User: The target is a bacterial DUF2493 domain-containing protein.

Target sequence: MKWIAIAGGWRKTNSQIEEDIKRVVRKIISRGDGIVSGGAQGVDYIATEEALKNGYGQDCLKIIIPSTLEIYKNHYLKRAKEGVLTYERTEKLITQLTEVKKRGCLEEGKDTIIENPAYFRRIEKIIYEADELIAFHINKTEGTQYTIDKAKEKGIPIKIFNYSL

Starting minibinder: NELKKFKAMIKDPKFEFEEIVEAAKKMSKEEKAEFLKENPDPGEYVRKYRPGLSEEEVKEIERILKQ

Folding the sequences together gives this model.
């Protein structure tokens, strides 16, 4: 069993990108491989949801967040209040991560302040666990590029889907 | 206060490199001097909050902060 990291943007997706993510996840599942990802909005959310729908659990799914779930939840609720995200998207993510934790698939980190560096420390943990990376690089963002760079540094196979929205 | 805005923006993953550059440009000479007094190695500050930036991108922000 290989651990496949899935990474990508947290902002916008479209129906084609979402379909591509789901197809990739289903192929990983059909091979009996594990999925490791970051518990964010966007690409992470879609991949995790597809894995959960297909019955993935603690031996096959690992979601790594920078903090405890409680701190992460409060952070995302604050971001929704600030207008960065809708409350609907925030509630869906919190519901998903609650289910991830129930299945024993959530790895909670030690950061207490969720600023940019916390996300980058989380990325390093994801790549540490990964045997391969599949990246959905939407509009070339700093976080996804960092994930790609760390995977190159580790010398693992990388597949990159590039999108411009 | 543009200094406060710059510090807030560089820490926030919502903002990308170009927006950080524009925030740095909006700081007055006095605000840049205040920043450099607290952060005599501004490249180190940028790398701390933006580990995903290239060395060229870090140097660009550093150059602006030192103007």
């Amino acid at each position: 069993m290989k651990w496949i990291a899935i990474a990508g943007g947290w902002r916008k997706t479209n129906s084609q990108i979402e379909e591509d993510i789901k197809r990739v996840v289903r192929k990983i599942i059909s091979r009996g491989d594990g999925i490791v990802s970051g518990g964010a909005q966007g690409v992470d959310y879609i991949a995790t949801e597809e894995a959960l729908k297909n019955g993935y659990g603690q031996d096959c799914l690992k979601i790594i967040i920078p903090s405890t779930l409680e701190i992460y939840k409060n952070h995302y609720l604050k971001r929704a209040k600030e207008g960065v995200l809708t409350y609907e998207r925030t509630e869906k993510l919190i519901t998903q991560l609650t289910e991830v934790k129930k299945r024993g698939c959530l790895e909670e980190g030690k950061d207490t302040i969720i600023e940019n560096p916390a996300y980058f420390r989380r990325i390093e943990k994801i790549i540490y666990e990964a045997d391969e990376l599949i990246a959905f690089h939407i509009n070339k963002t700093e976080g996804t590029q960092y994930t790609i760079d760390k995977a190159k540094e580790k010398g693992i196979p990388i597949k990159i889907f590039n999108y411009s929205l | 206060n543009e200094l406060k805005k710059f510090k807030a923006m560089i820490k926030d993953p919502k903002f990308e490199f170009e927006e950080i550059v524009e925030a740095a440009k909006k700081m007055s000479k006095e605000e840049k001097a205040e920043f450099l007094k607290e952060n005599p190695d501004p490249g180190e500050y940028v790398r701390k909050y933006r580990p995903g930036l290239s060395e060229e991108e870090v140097k660009e922000i550093e150059r602006i902060l030192k103007q």

All structures and binding changes here are a computational model's predictions, not experimental observations.

What consequence do G52N and L53I have for binding?

Expert: Predicted binding becomes much weaker. In the starting binder, loop residue Gly52 hydrogen-bonds through its backbone to the target's Glu142, and Leu53 rests against that same residue. The mutant has no reliable placement, perhaps because this loop needs glycine's flexibility. The starting design remains the baseline.

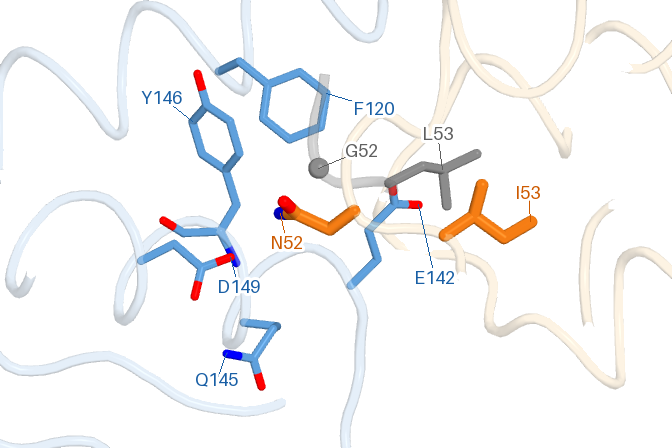
G52N and L53I near target Phe120, Glu142 and Tyr146, with old side chains gray, new ones orange and target residues blue. These views use one predicted model apiece and draw its polar contacts as dashes; the description keeps to bonds found in a majority of the models.

User: Quick q: do K48Y and G52L make it bind better?

Expert: No, it is predicted to bind far worse, so neither is kept. Binder Lys48, in helix 4, only grazes target Pro117, while Gly52 bonds to target Glu142. The mutant's contacts are uncertain, but a second failure involving Gly52 suggests little room for a side chain there.

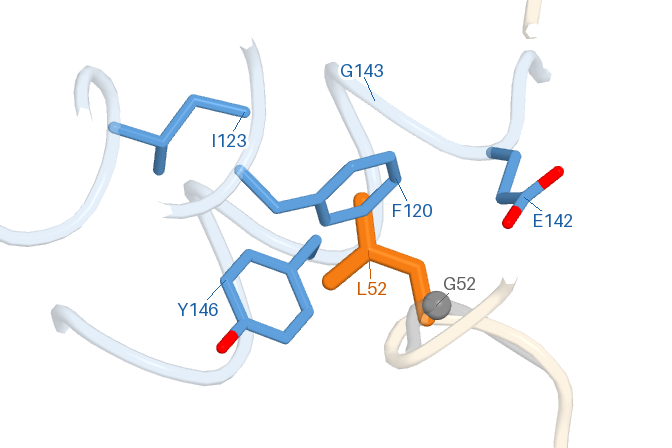
G52L laid onto the earlier design's pose, near target Phe120, Glu142 and Tyr146.

User: What are P13L and K14I likely to do?

Expert: Likely diminish binding, so the baseline stays. Both binder loop residues make backbone hydrogen bonds to target Arg11, and Pro13 also lies against target Asn116 and Tyr119. The aliphatic pair cannot be placed with confidence, leaving the cause open.

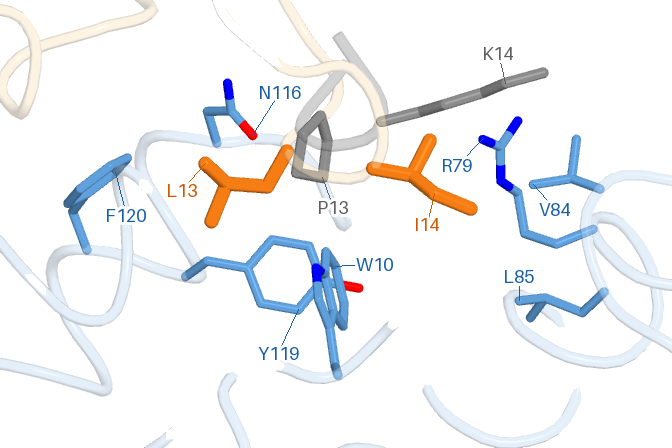
P13L and K14I near target Trp10, Val84, Asn116 and Tyr119.

User: How do D12E and Y49M affect binding?

Expert: Modelled binding becomes much weaker, and both are dropped. Binder Asp12 forms a salt bridge with target Arg79. Tyr49, in helix 4, meets target Pro117 and bonds through its backbone to target Asn116. No dependable pose emerges. Glutamate preserves the charge, so losing the aromatic ring is the more plausible cause.

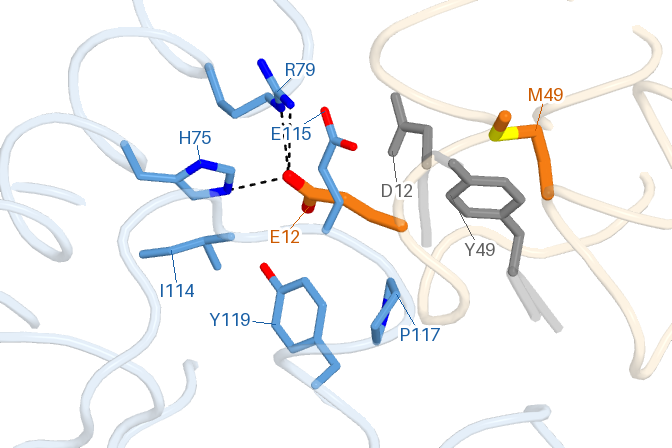
D12E and Y49M near target Arg79, Glu115 and Pro117.

User: Do D12A and F15Y improve binding?

Expert: No, predicted binding is worse, and the baseline holds. Alanine cannot replace Asp12's salt bridge to target Arg79, and tyrosine adds a hydroxyl to a loop ring that just brushes target Arg11. The lost charge may matter, though the mutant's position is unresolved.

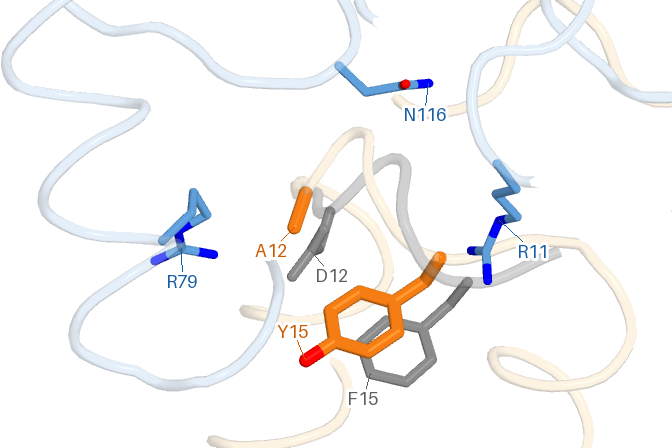
D12A and F15Y near target Arg11, Arg79 and Asn116.

User: What would P13H and K48Y do?

Expert: Likely enhance binding. His13 gives up proline's contacts with target Arg11 and Asn116, keeps Tyr119, and both hydrogen-bonds to and leans on target Trp10. Tyr48 settles against target Pro117, which lysine hardly reached, and binder Glu16 gains packing with target Arg11. Aromatic rings suit such ring-shaped partners, though either edit could drive the gain. This becomes the baseline.

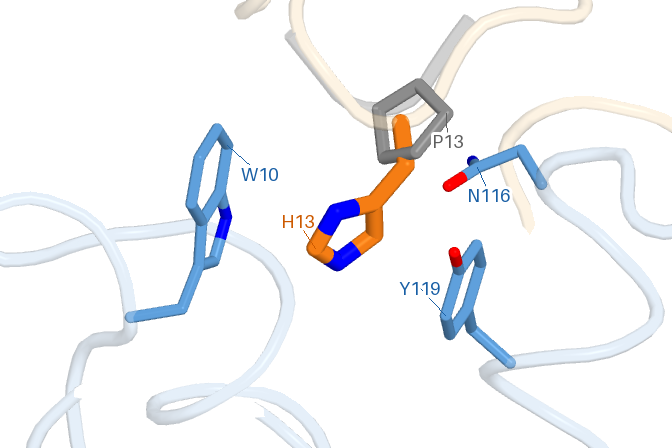
P13H beside target Trp10, Asn116 and Tyr119.

User: What consequence do K11R and E16D have?

Expert: Predicted binding becomes much weaker, so neither stays. Lys11, in binder helix 1, touches target Glu115 and shares a backbone hydrogen bond with Asn116. Loop residue Glu16 reaches target Arg11, Thr141 and the backbone of Glu142. Both charges survive, yet the pose becomes uncertain, suggesting that length or shape matters.

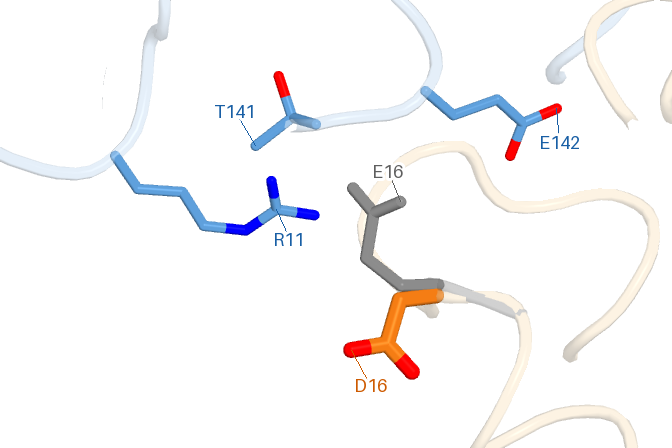
E16D laid onto the earlier design's pose, near target Arg11, Thr141 and Glu142.

User: Quick q: do K14W and L53F help?

Expert: No, the model has it binding far worse, and the baseline is unchanged. Binder Lys14 contacts target Val84 and Arg11, while Leu53 meets target Glu142. Both edits add bulk, but without a trustworthy pose the contacts offer no explanation.

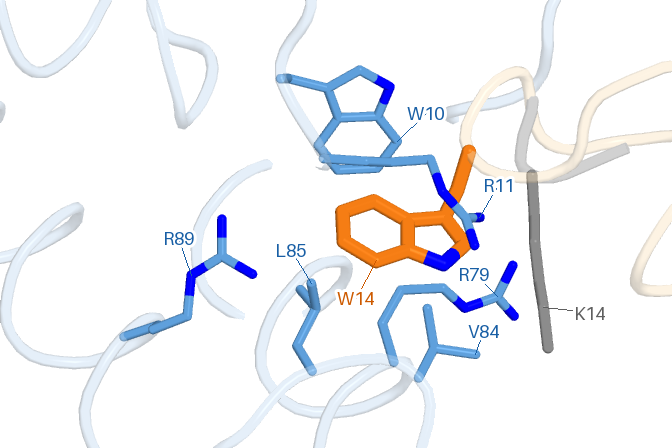
K14W near target Trp10, Arg79, Val84 and Leu85.

User: What are D12E and K14W likely to do together?

Expert: Likely enhance binding. Glu12 keeps the salt bridge to target Arg79. Trp14 retains the backbone bond to target Arg11 and, beyond lysine's Val84 contact, spreads across Trp10, His75, Tyr76, Arg79 and Leu85. Binder Glu19 takes over the Arg11 salt bridge from Glu16, and His13 loses its packing with target Trp10.

Burying a broad ring in this largely hydrophobic patch plausibly helps. However, each edit has failed with another partner, so the combination seems to matter. Both join the baseline.

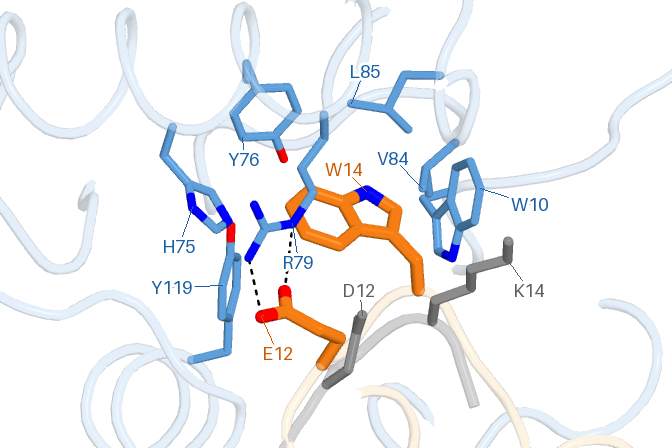
K14W and D12E among target Trp10, His75, Tyr76, Arg79, Val84 and Leu85.

User: How do W14I and E16G change binding?

Expert: Computed binding becomes much weaker, so both are discarded. Isoleucine is too small to cover tryptophan's patch, and glycine removes the side chain that reaches target Thr141 and the Glu142 backbone. Either loss could explain why no clear binding mode remains.

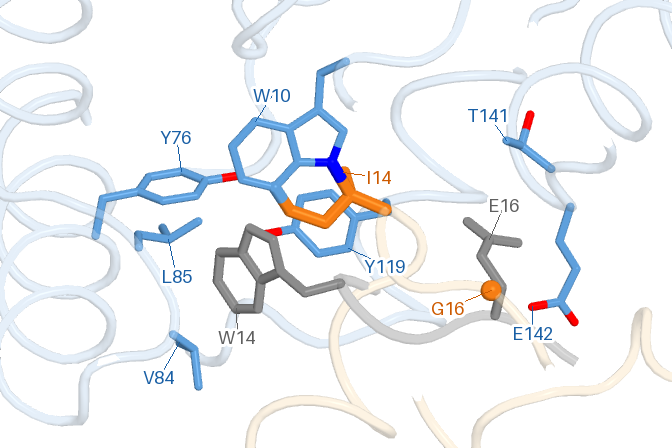
W14I and E16G near target Trp10, Tyr76, Val84, Thr141 and Glu142.

User: Do R50E and L53K make it bind better?

Expert: No, it is expected to bind far worse, and the baseline stands. Binder loop residues Arg50 and Leu53 both lie against target Glu142, with Arg50 forming a salt bridge. The mutant's placement is unreliable. Glu50 probably turns attraction into repulsion, which Lys53 apparently cannot offset.

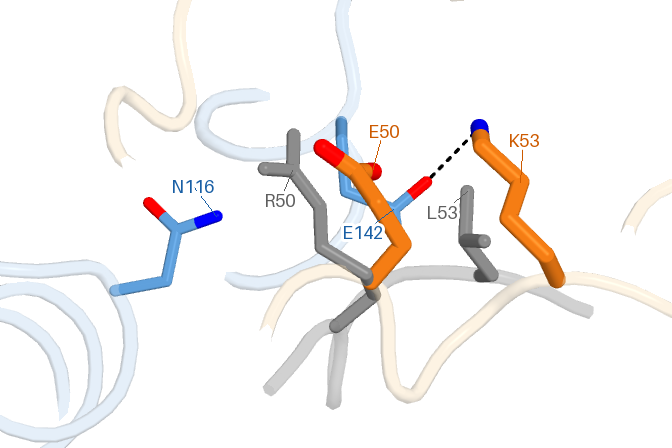
R50E and L53K near target Asn116 and Glu142.

User: What might H13P and E16D do?

Expert: Likely diminish binding, so they are not kept. Pro13 retains the contact with target Tyr119 and adds Asn116. The shorter Asp16 leaves target Thr141 and Glu142 for a salt bridge with target Lys12. Binder helix 1 gains contacts with target Arg79 and Val84, but Lys11 and Trp14 lose their backbone hydrogen bonds, and Trp14 slips off Arg79. The binder seems to shift away from useful anchors.

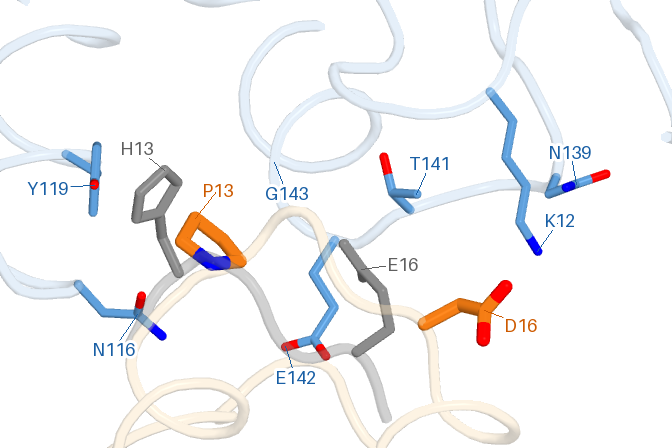
H13P and E16D near target Lys12, Asn116, Tyr119, Thr141 and Glu142.

User: What consequence do F15W and L53F have?

Expert: Predicted binding becomes stronger, making this the baseline. Trp15 makes firm contact with target Val84, which phenylalanine only skimmed. Phe53 rests on target Glu142 as leucine did, and binder Pro51 gains target Tyr146. The larger rings may cover more surface, but neither is isolated, and L53F failed in an earlier pairing.

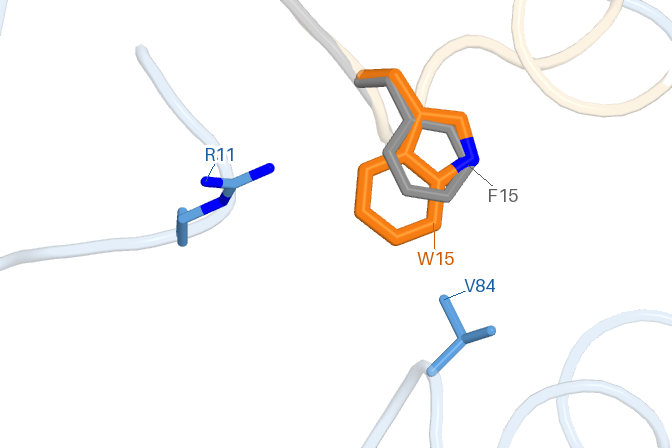
F15W beside target Arg11 and Val84.

User: Quick q: do K11I and G52A raise affinity?

Expert: No, predicted affinity falls sharply, and both are dropped. Ile11 preserves lysine's contacts with target Glu115 and Asn116. Ala52 keeps the backbone bond to target Glu142 and adds packing with it and Tyr146. These contacts don't explain the drop. Loop strain, or losing a positive charge near Glu115, is possible.

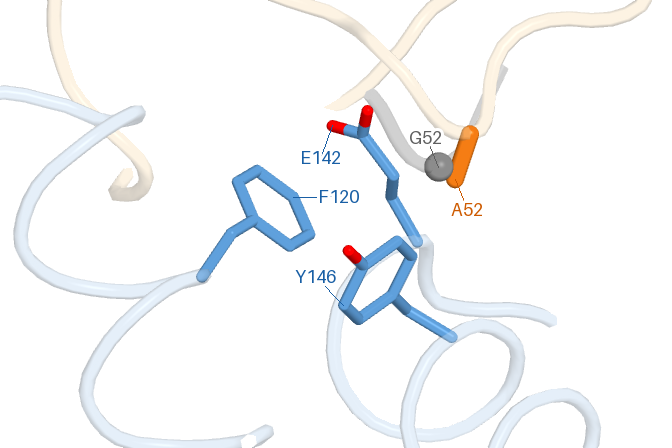
G52A near target Phe120, Glu142 and Tyr146.

User: What are G43A and E44A likely to do?

Expert: Likely enhance binding, and both enter the baseline. These helix 4 positions have no persistent target contact before or after, although binder Glu12 gains a hydrogen bond to target His75. Alanine favors helices, especially compared with glycine, so a steadier scaffold may be responsible.

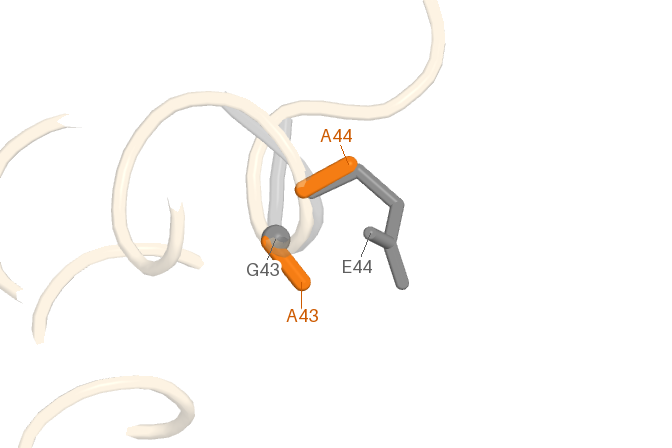
G43A and E44A, with no target residue close enough to be drawn.

User: How do I10M and Y48R affect binding?

Expert: Modelled binding becomes weaker, so the baseline stays. Met10, in helix 1, only brushes target Asn116, as isoleucine did. Arg48 largely loses tyrosine's contact with target Pro117. Binder His13 and Trp14 gain packing with target Asn116 and His75 respectively, but the His13–Asn116 and Glu12–His75 hydrogen bonds disappear. Like the original lysine, arginine seems a poorer partner for proline than a ring.

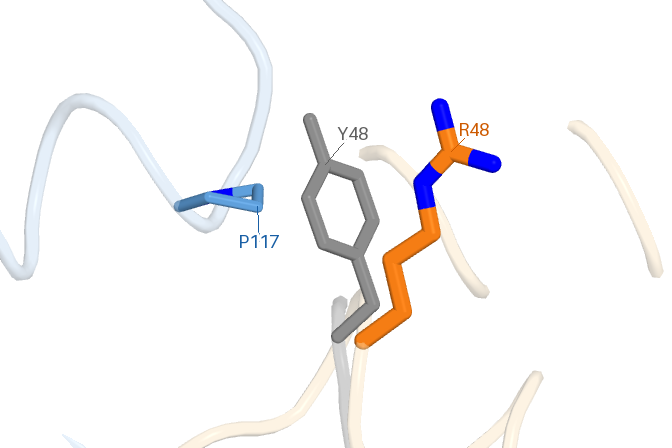
Y48R beside target Pro117.

User: Which design is best overall, and what does this target want?

Expert: The best carries D12E, P13H, K14W, F15W, G43A, E44A, K48Y and L53F. It has a confidently modelled interface and is predicted to bind far better than the start.

Final sequence: NELKKFKAMIKEHWWEFEEIVEAAKKMSKEEKAEFLKENPDPAAYVRYYRPGFSEEEVKEIERILKQ

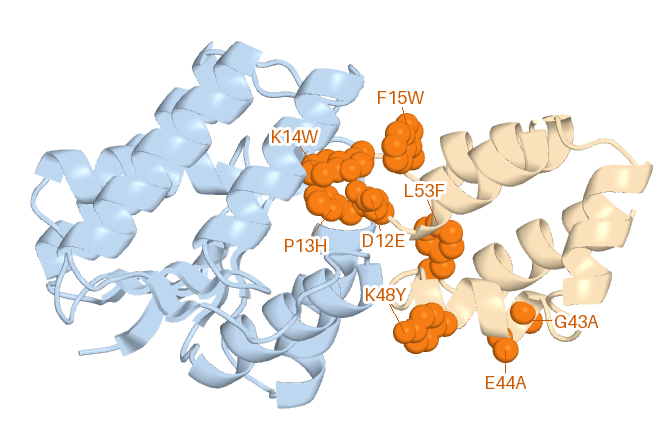
The final complex, with the target pale blue, the binder pale orange and side chains that differ from the start as orange spheres.

The predictions favor two gripping regions, though paired edits leave individual contributions uncertain. In the first, binder Trp14 covers the target patch around Trp10, Tyr76, Val84 and Leu85, with His13 against Trp10 and Tyr119, and Trp15 against Val84. Acidic Glu12 and Glu19 pair with target Arg79 and Arg11. Lys11 sits by target Glu115, and Glu16 has the length to reach target Thr141 and the Glu142 backbone.

In the second, aromatic Tyr48 and Tyr49 meet target Pro117, and Pro51 lies against target Phe120 and Tyr146. Positive Arg50, the Gly52 backbone and Phe53 surround target Glu142. Helix-friendly alanines at 43 and 44 appear to help indirectly.

The predictions argue against any side chain at binder position 52, a negative charge at 50, shortening Glu16, replacing Lys11, removing the acid at 12, and giving up the rings at 13, 14, 48 or 49.